The target is a putative eukaryotic ubiquitin-conjugating enzyme E2. Its site is a helix near the N-terminus, together with the loop leading into it and a strand and loop further along the chain.

Target sequence: MSEVIVPRSFRLLDELERGQKGNVSEGVSFGLESADDITLSNWSCTIFGQPGTVFENRIYSLTIFCDDNYPDSPPTVKFDTKIEMSCVDNCGRVIKNNLHILKNWNRNYTIETILISLRQEMLSSANKRLPQPNEGEVYSNN

Starting binder sequence: PLSEEERKVFDQYMKDFEQLTPEQRAKFLRLKGKFAKERNPAMLKALIEYMEKNPSLLEAYREVYEELKELAAQ

This is the structural model for those sequences.
């Protein structure tokens, strides 16, 4: 091993700066859920629905949780805004085995990579015409 | 003074810092400084004091240190 492996804290601070500067792909945004999260664990994210699909003109809020093993292991991802998609269960959680980049996680993937991948899934034949719940409905926090 | 939780986070940051290349170290100090200024001024003070207690570190990253001092003075 001849390369330096960037630690979790460096990676997440770098991602935070990227989200703040707006140097992100069109249609997604991300930042910390709470200003007092010194461990950089809880992320508040947004995906804008893909044009030409049932998701068009909708805004989806998500929470991404990066535990101590991030980025060696993928974070957990949960939609707060209700959505019908093949990779999302009935509680809003993204099913790791149903999203390629989570199933085949690489430590070089980022929160942005996940959001882009989810937005791309909206275009798939399985999802692009899939009947959706009413716009803006949110999952309940039992 | 830092809480027990804050001290643990700070100590881990400095362990992480030691694993980085020189260029990454400068970036890390700047990113950590900005985050701490916004969210936890006690941690920014702790970072500055750590550098002051480590002369070789201070000298290697003099420019960053001066930026952090200026940031803390705001």
């Amino acid at each position: 091993m001849s390369e330096v492996i960037v630690p979790r804290s460096f990676r997440l601070l770098d991602e935070l700066e990227r989200g703040q500067k707006g140097n992100v792909s069109e249609g997604v945004s991300f930042g910390l859920e709470s200003a007092d999260d010194i461990t950089l664990s809880n992320w508040s994210c947004t995906i804008f629905g893909q044009p030409g699909t049932v998701f068009e003109n909708r805004i989806y809020s998500l929470t991404i949780f990066c535990d101590d093993n991030y980025p060696d292991s993928p974070p957990t991802v949960k939609f707060d805004t209700k959505i019908e998609m093949s990779c999302v269960d009935n509680c809003g959680r993204v099913i790791k085995n149903n999203l390629h980049i989570l199933k085949n996680w690489n430590r070089n993937y980022t929160i942005e990579t996940i959001l882009i991948s989810l937005r791309q899934e909206m275009l798939s034949s399985a999802n692009k015409r899939l009947p959706q719940p009413n716009e803006g409905e949110v999952y309940s926090n039992n | 003074p830092l809480s027990e939780e804050e001290r643990k986070v700070f100590d881990q940051y400095m362990k992480d810092f030691e694993q980085l290349t020189p260029e990454q170290r400068a970036k890390f100090l700047r990113l950590k400084g900005k985050f701490a200024k916004e969210r936890n001024p006690a941690m920014l003070k702790a970072l500055i004091e750590y550098m002051e207690k480590n002369p070789s570190l201070l000298e290697a990253y003099r420019e960053v240190y001066e930026e952090l001092k200026e940031l803390a003075a705001q």

The target helix presents S9, F10, L13, D14, L16 and E17, with V4 and P7 on one side and L32, A35, I38 and L40 on the other. The starting minibinder met this surface with two helices and their connecting loop. All structures and changes in binding described here were computed, and none was confirmed by measurement.

The first mutant was D16->P, in binder helix 1, where the aspartate touched target P7 and hydrogen-bonded to target S9. Its predicted binding fell below that of the starting design, and it could not be placed reliably on the target. Proline cannot make that side-chain bond and probably also strained the helix.

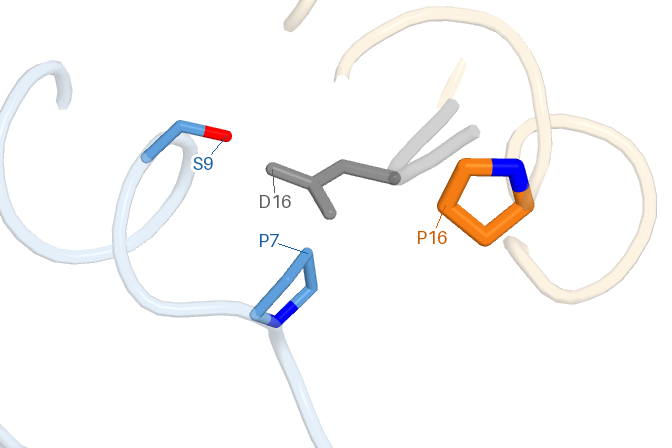
D16->P laid onto the earlier design's pose near target P7 and S9, with the old side chain gray, the new one orange and target residues blue. Only one of the repeated predictions is pictured each time, with dashes for its possible hydrogen bonds; some don't hold up in repeat predictions, and the text doesn't count them.

D16->F + R39->K changed the same aspartate and a helix 2 arginine that touched target A35. This binder was predicted to bind far more weakly than the starting design, and its pose was uncertain. Phenylalanine offers the S9 hydroxyl no polar partner, though the lysine may share the blame.

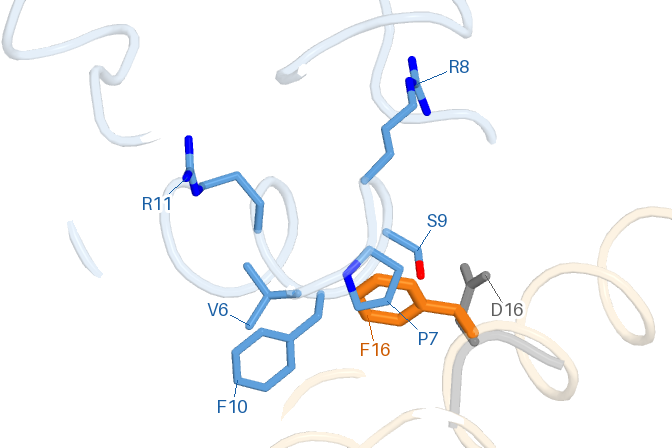
D16->F laid onto the earlier design's pose, near target P7, S9 and F10.

In Y13->F + D16->E + K34->R, the tyrosine had touched target S9 and hydrogen-bonded to the target I38 backbone, the aspartate had met P7 and S9, and the lysine had no steady partner. The set improved predicted binding and became the best design so far. Binder E16 kept the aspartate's contacts and R34 formed a salt bridge with target E17, while F13 had no persistent contact. Binder E5, L31 and K32 gained contacts with target I38, F10 and L13, respectively. The salt bridge plausibly helped, but no mutation was tested alone.

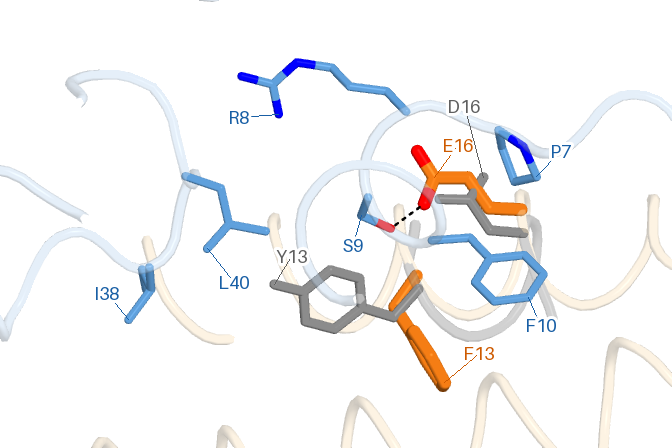
D16->E and Y13->F, with target P7, S9, F10 and I38.

V9->A + Q24->E altered a helix 1 valine resting on target I38 and a helix 2 glutamine lying against target V4 and F10. The mutant's modelled binding fell far short of the best design so far, with no dependable pose. Either reduced coverage of I38 or a charge beside two nonpolar residues could be responsible.

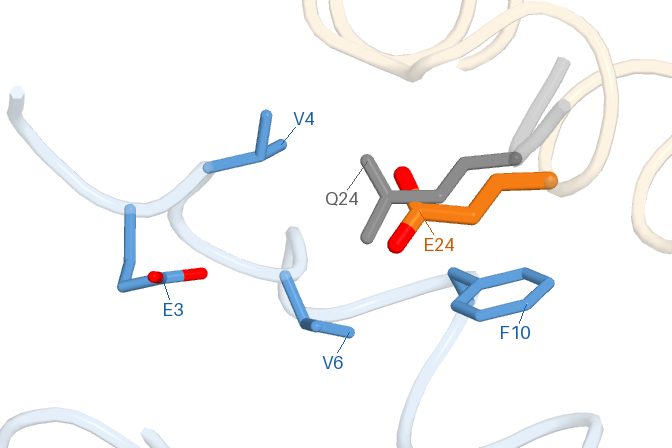
Q24->E, with target E3, V4, V6 and F10.

V9->I lengthened the same valine at target I38. This binder was expected to bind more weakly than the best design so far. The isoleucine still reached I38, but binder L20 lost target P7 and binder K32 lost target L13, suggesting that the extra bulk shifted the binder.

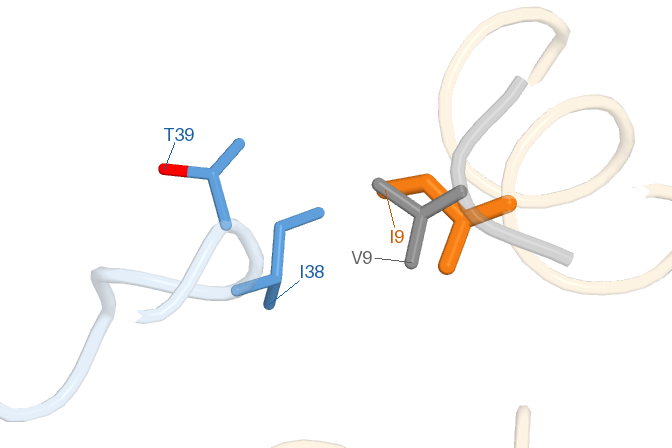
V9->I, with target I38 and T39.

Q24->W replaced the glutamine beside target V4 and F10. It greatly impaired predicted binding and left the binder's position unresolved. The rigid indole was probably too large for the space, despite its nonpolar neighbours.

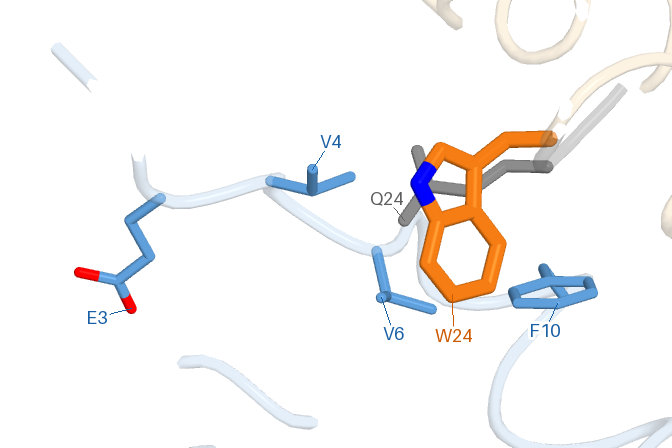
Q24->W, with target V4, V6 and F10.

F35->Y added a hydroxyl to the helix 2 ring that sat among target L13, L16, L32, I38 and L40. The mutant underperformed the best design so far in the prediction, and no trustworthy pose emerged. This hydrophobic pocket probably could not compensate for burying a polar group.

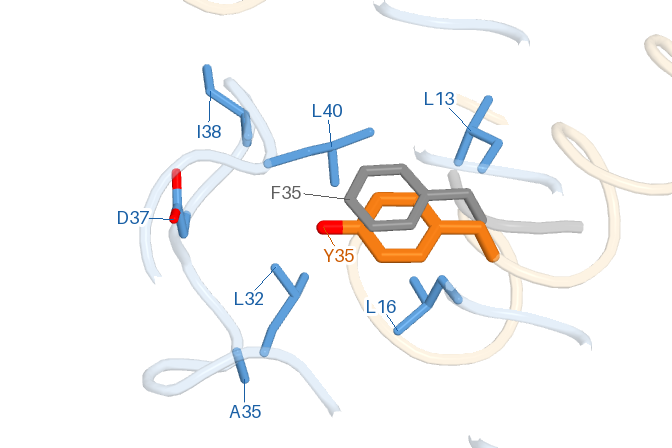
F35->Y, with target L13, L16, L32, I38 and L40.

F28->L changed the helix 2 residue covering target S9, F10 and L13. This binder was computed to bind much more weakly, without a well-defined placement. Leucine is also hydrophobic, so the loss may reflect the ring's larger, flatter surface.

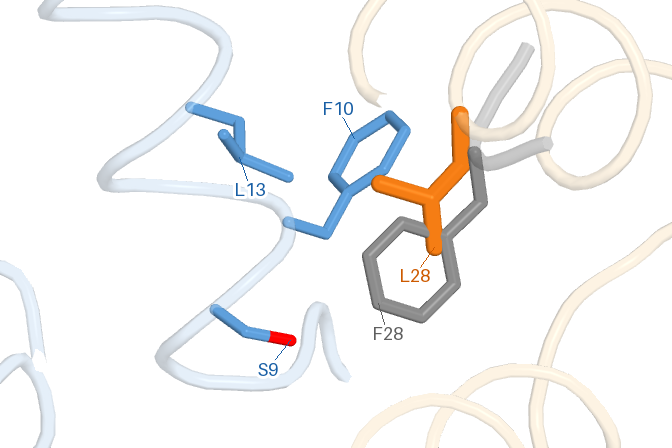
F28->L, with target S9, F10 and L13.

L20->M altered the binder loop where it leaned on target P7 and F10. It sharply reduced predicted binding, and the complex could not be modelled with confidence. Flexible, unbranched methionine may have fitted this spot less snugly than leucine.

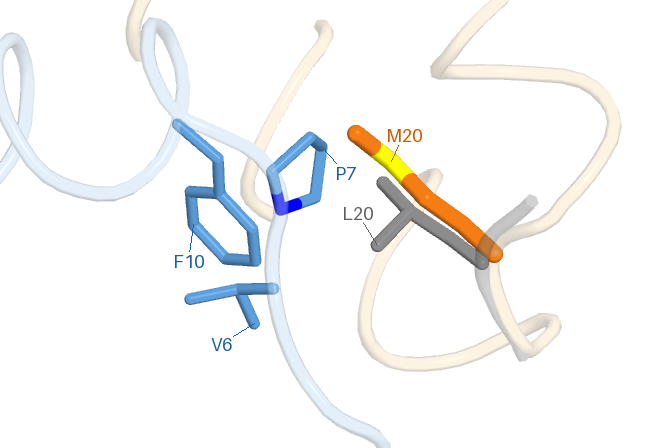
L20->M laid onto the earlier design's pose, near target V6, P7 and F10.

F17->H replaced a helix 1 residue with no steady target contact. The mutant's predicted binding surpassed the best design so far, and it was carried forward. Binder H17, F13 and E16 now all touched target F10, and binder F28 reached target D14. In exchange, binder Q24 and K27 lost F10, and E16 lost its hydrogen bond to target S9. The smaller ring may have let helix 1 settle closer to F10.

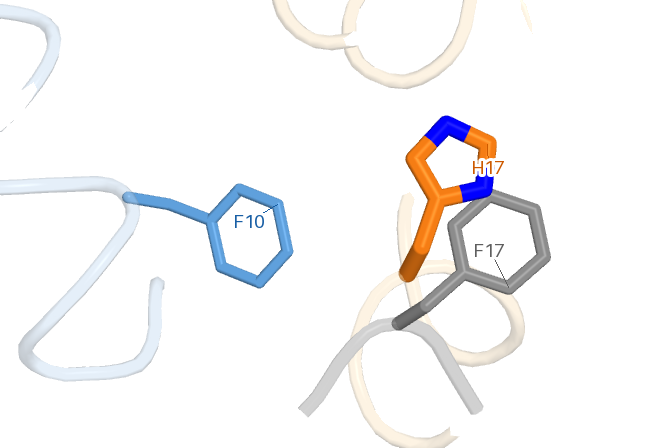
F17->H, with target F10.

V9->E + F13->W + E38->Q changed binder residues that touched target I38, touched target F10 and L13, and grazed target Q20, respectively. This binder was predicted to bind far more weakly, and its pose was unreliable. A carboxylate against I38 and a bulkier ring at position 13 were both plausible causes.

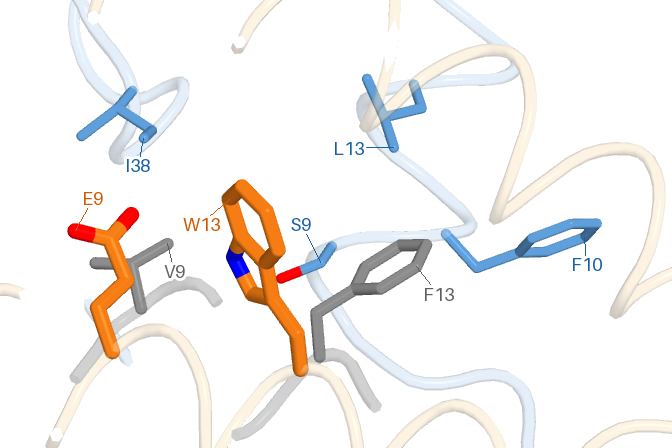
F13->W and V9->E, with target S9, F10, L13 and I38.

H17->D + L31->M replaced the histidine at target F10 and a helix 2 leucine that by then touched only target E17. The pair strengthened modelled binding and became the best design so far. Binder D17 made no steady contact, whereas M31 spanned target F10, L13, D14 and E17. Binder E16 recovered its hydrogen bond to target S9, F13 touched S9 and L20 touched target V6, while F13 and E16 left target F10 and F28 left target D14. Methionine's reach along the helix was a likely contributor, although its effect was not separated from the aspartate's.

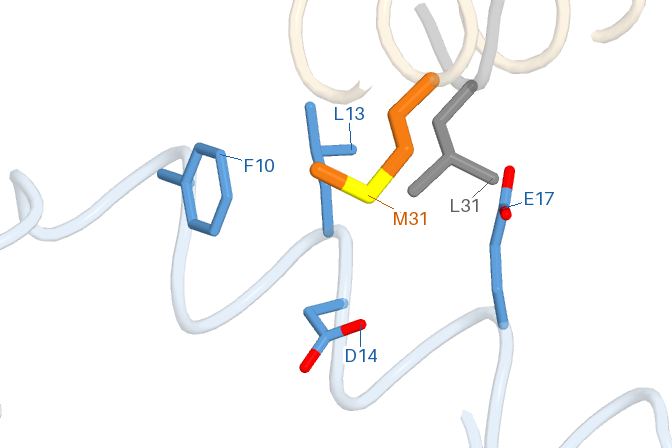
L31->M, with target F10, L13, D14 and E17.

M31->N + F35->W changed that methionine and the ring contacting target L13, L16, I38 and L40. The mutant's computed binding trailed the best design so far by a wide margin, with no clear pose. Short, polar asparagine may have uncovered the target helix, and tryptophan may have overfilled the pocket.

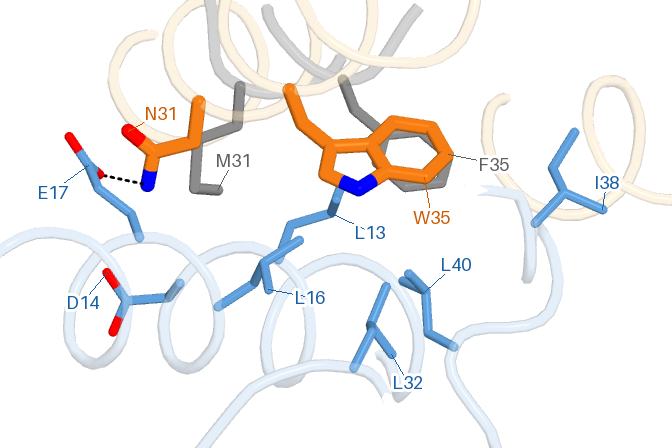
F35->W and M31->N, with target L13, D14, L16, E17, I38 and L40.

Q24->V + K27->Y + F28->W altered three helix 2 residues that all touched target F10. The glutamine also met target V4, the lysine formed a salt bridge with target D14, and the phenylalanine covered target S9 and L13. This binder was expected to bind much more weakly and could not be positioned reliably. Losing the charge pair and crowding F10 could each have contributed.

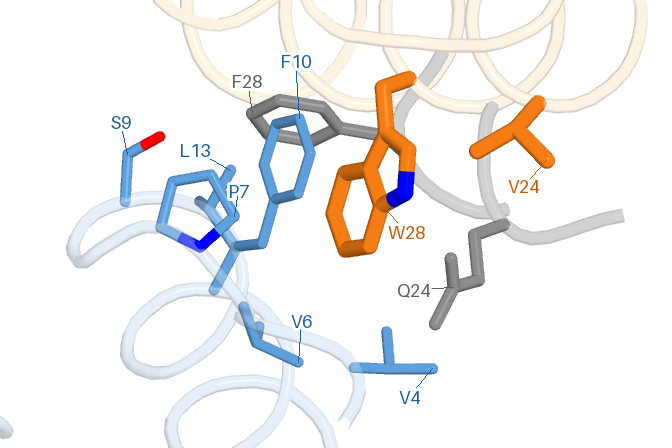
F28->W and Q24->V, with target V4, S9, F10 and L13.

E16->W + Q19->H + R39->I replaced the glutamate at target P7 and S9, a helix 1 glutamine skimming target V4 and I5, and the arginine lightly touching target A35. The set severely impaired predicted binding and gave an uncertain pose. As with proline and phenylalanine, position 16 lost its acidic partner for S9, though the other mutations may also have mattered.

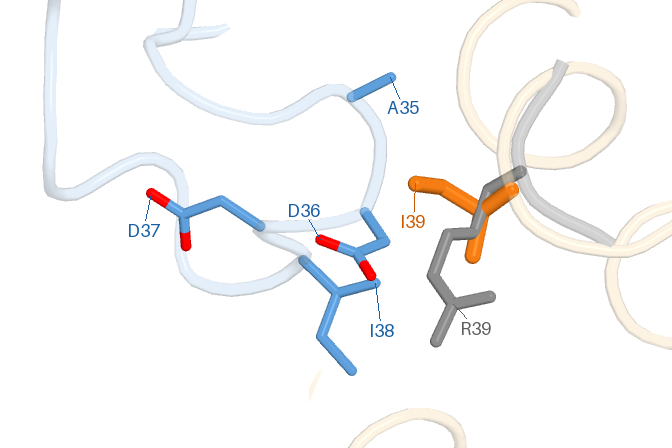
R39->I, with target A35, D36, D37 and I38.

F35->Y was tried again on the updated binder, where the ring contacted target L13, L16, I38 and L40. The mutant's predicted binding lay far below the best design so far, again without a credible pose. A loss in both backgrounds supported the inference that this pocket disfavors a hydroxyl.

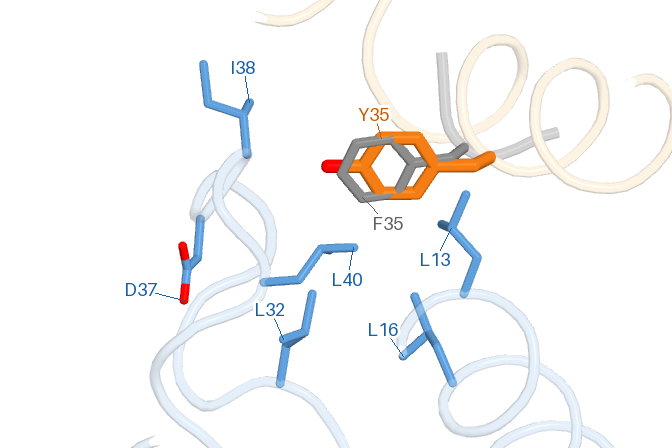
F35->Y, with target L13, L16, L32, I38 and L40.

Q19->I replaced the glutamine that brushed target V4 and I5. This binder was modelled as binding far more weakly. The isoleucine touched target P7, and binder E5 lost target I38. These small contact changes did not explain so large a drop.

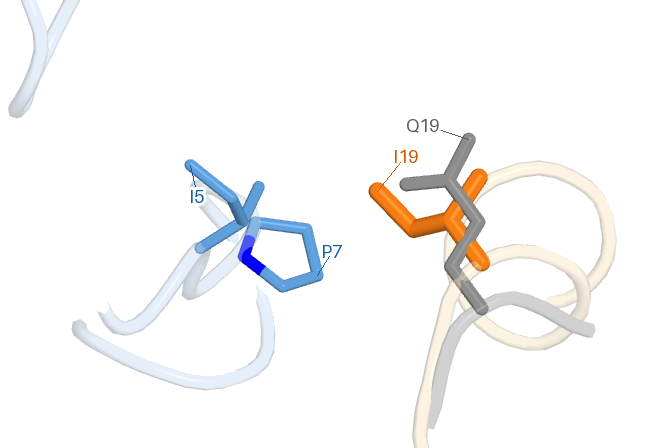
Q19->I, with target I5 and P7.

K32->I changed a helix 2 lysine in marginal contact with target L13. It improved predicted binding and was kept. The isoleucine also only grazed L13, but binder R39 gained a hydrogen bond to the target S34 backbone, while binder E5 lost target I38. Any benefit was probably indirect, perhaps through the positioning of helix 2.

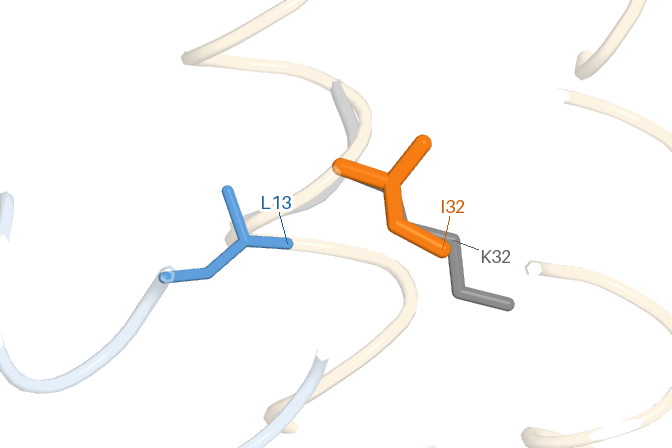
K32->I, with target L13.

L20->F put a ring in place of the loop leucine at target P7 and F10. The mutant's predicted binding fell far behind the best design so far, and its placement was doubtful. Together with the methionine result, this suggested that leucine's shape mattered beyond its hydrophobicity.

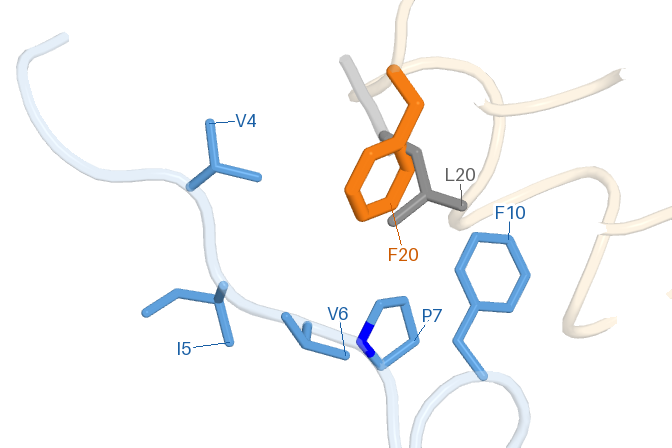
L20->F, with target V4, V6, P7 and F10.

The best design overall was therefore the K32->I mutant, which differed from the start by Y13->F + D16->E + F17->D + L31->M + K32->I + K34->R. Its interface was modelled with confidence, and its predicted binding was far better than the starting design's.

Final binder sequence: PLSEEERKVFDQFMKEDEQLTPEQRAKFLRMIGRFAKERNPAMLKALIEYMEKNPSLLEAYREVYEELKELAAQ

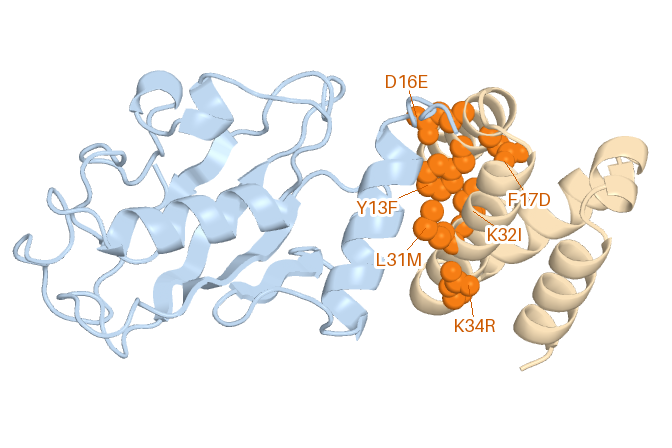
The final complex, with the target pale blue, the binder pale orange and side chains that differ from the start as orange spheres.

For this target, the predictions favor a closely fitted hydrophobic core. Binder F35 belongs in the pocket formed by target L13, L16, I38 and L40, with binder F28 over target S9, F10 and L13. Binder L20 suits target P7 and F10, and binder V9 suits target I38. Methionine at binder position 31 covered the target helix well, though it was only introduced as part of a pair.

Around that core, the favored design keeps polar partners: an acid at binder position 16 for target S9, binder K27 and R34 for target D14 and E17, and binder R39 for the backbone of target S34 and A35. It also keeps glutamine at binder positions 19 and 24. Positions 17 and 32, which had little direct contact, accepted changes, with isoleucine preferred to lysine at 32. The predictions argue against proline at 16, a hydroxyl at 35, a smaller side chain at 28 and added bulk at 9, 20 or 24. Every mutant that introduced tryptophan was predicted to bind far more weakly, although only the one at position 24 was tested alone.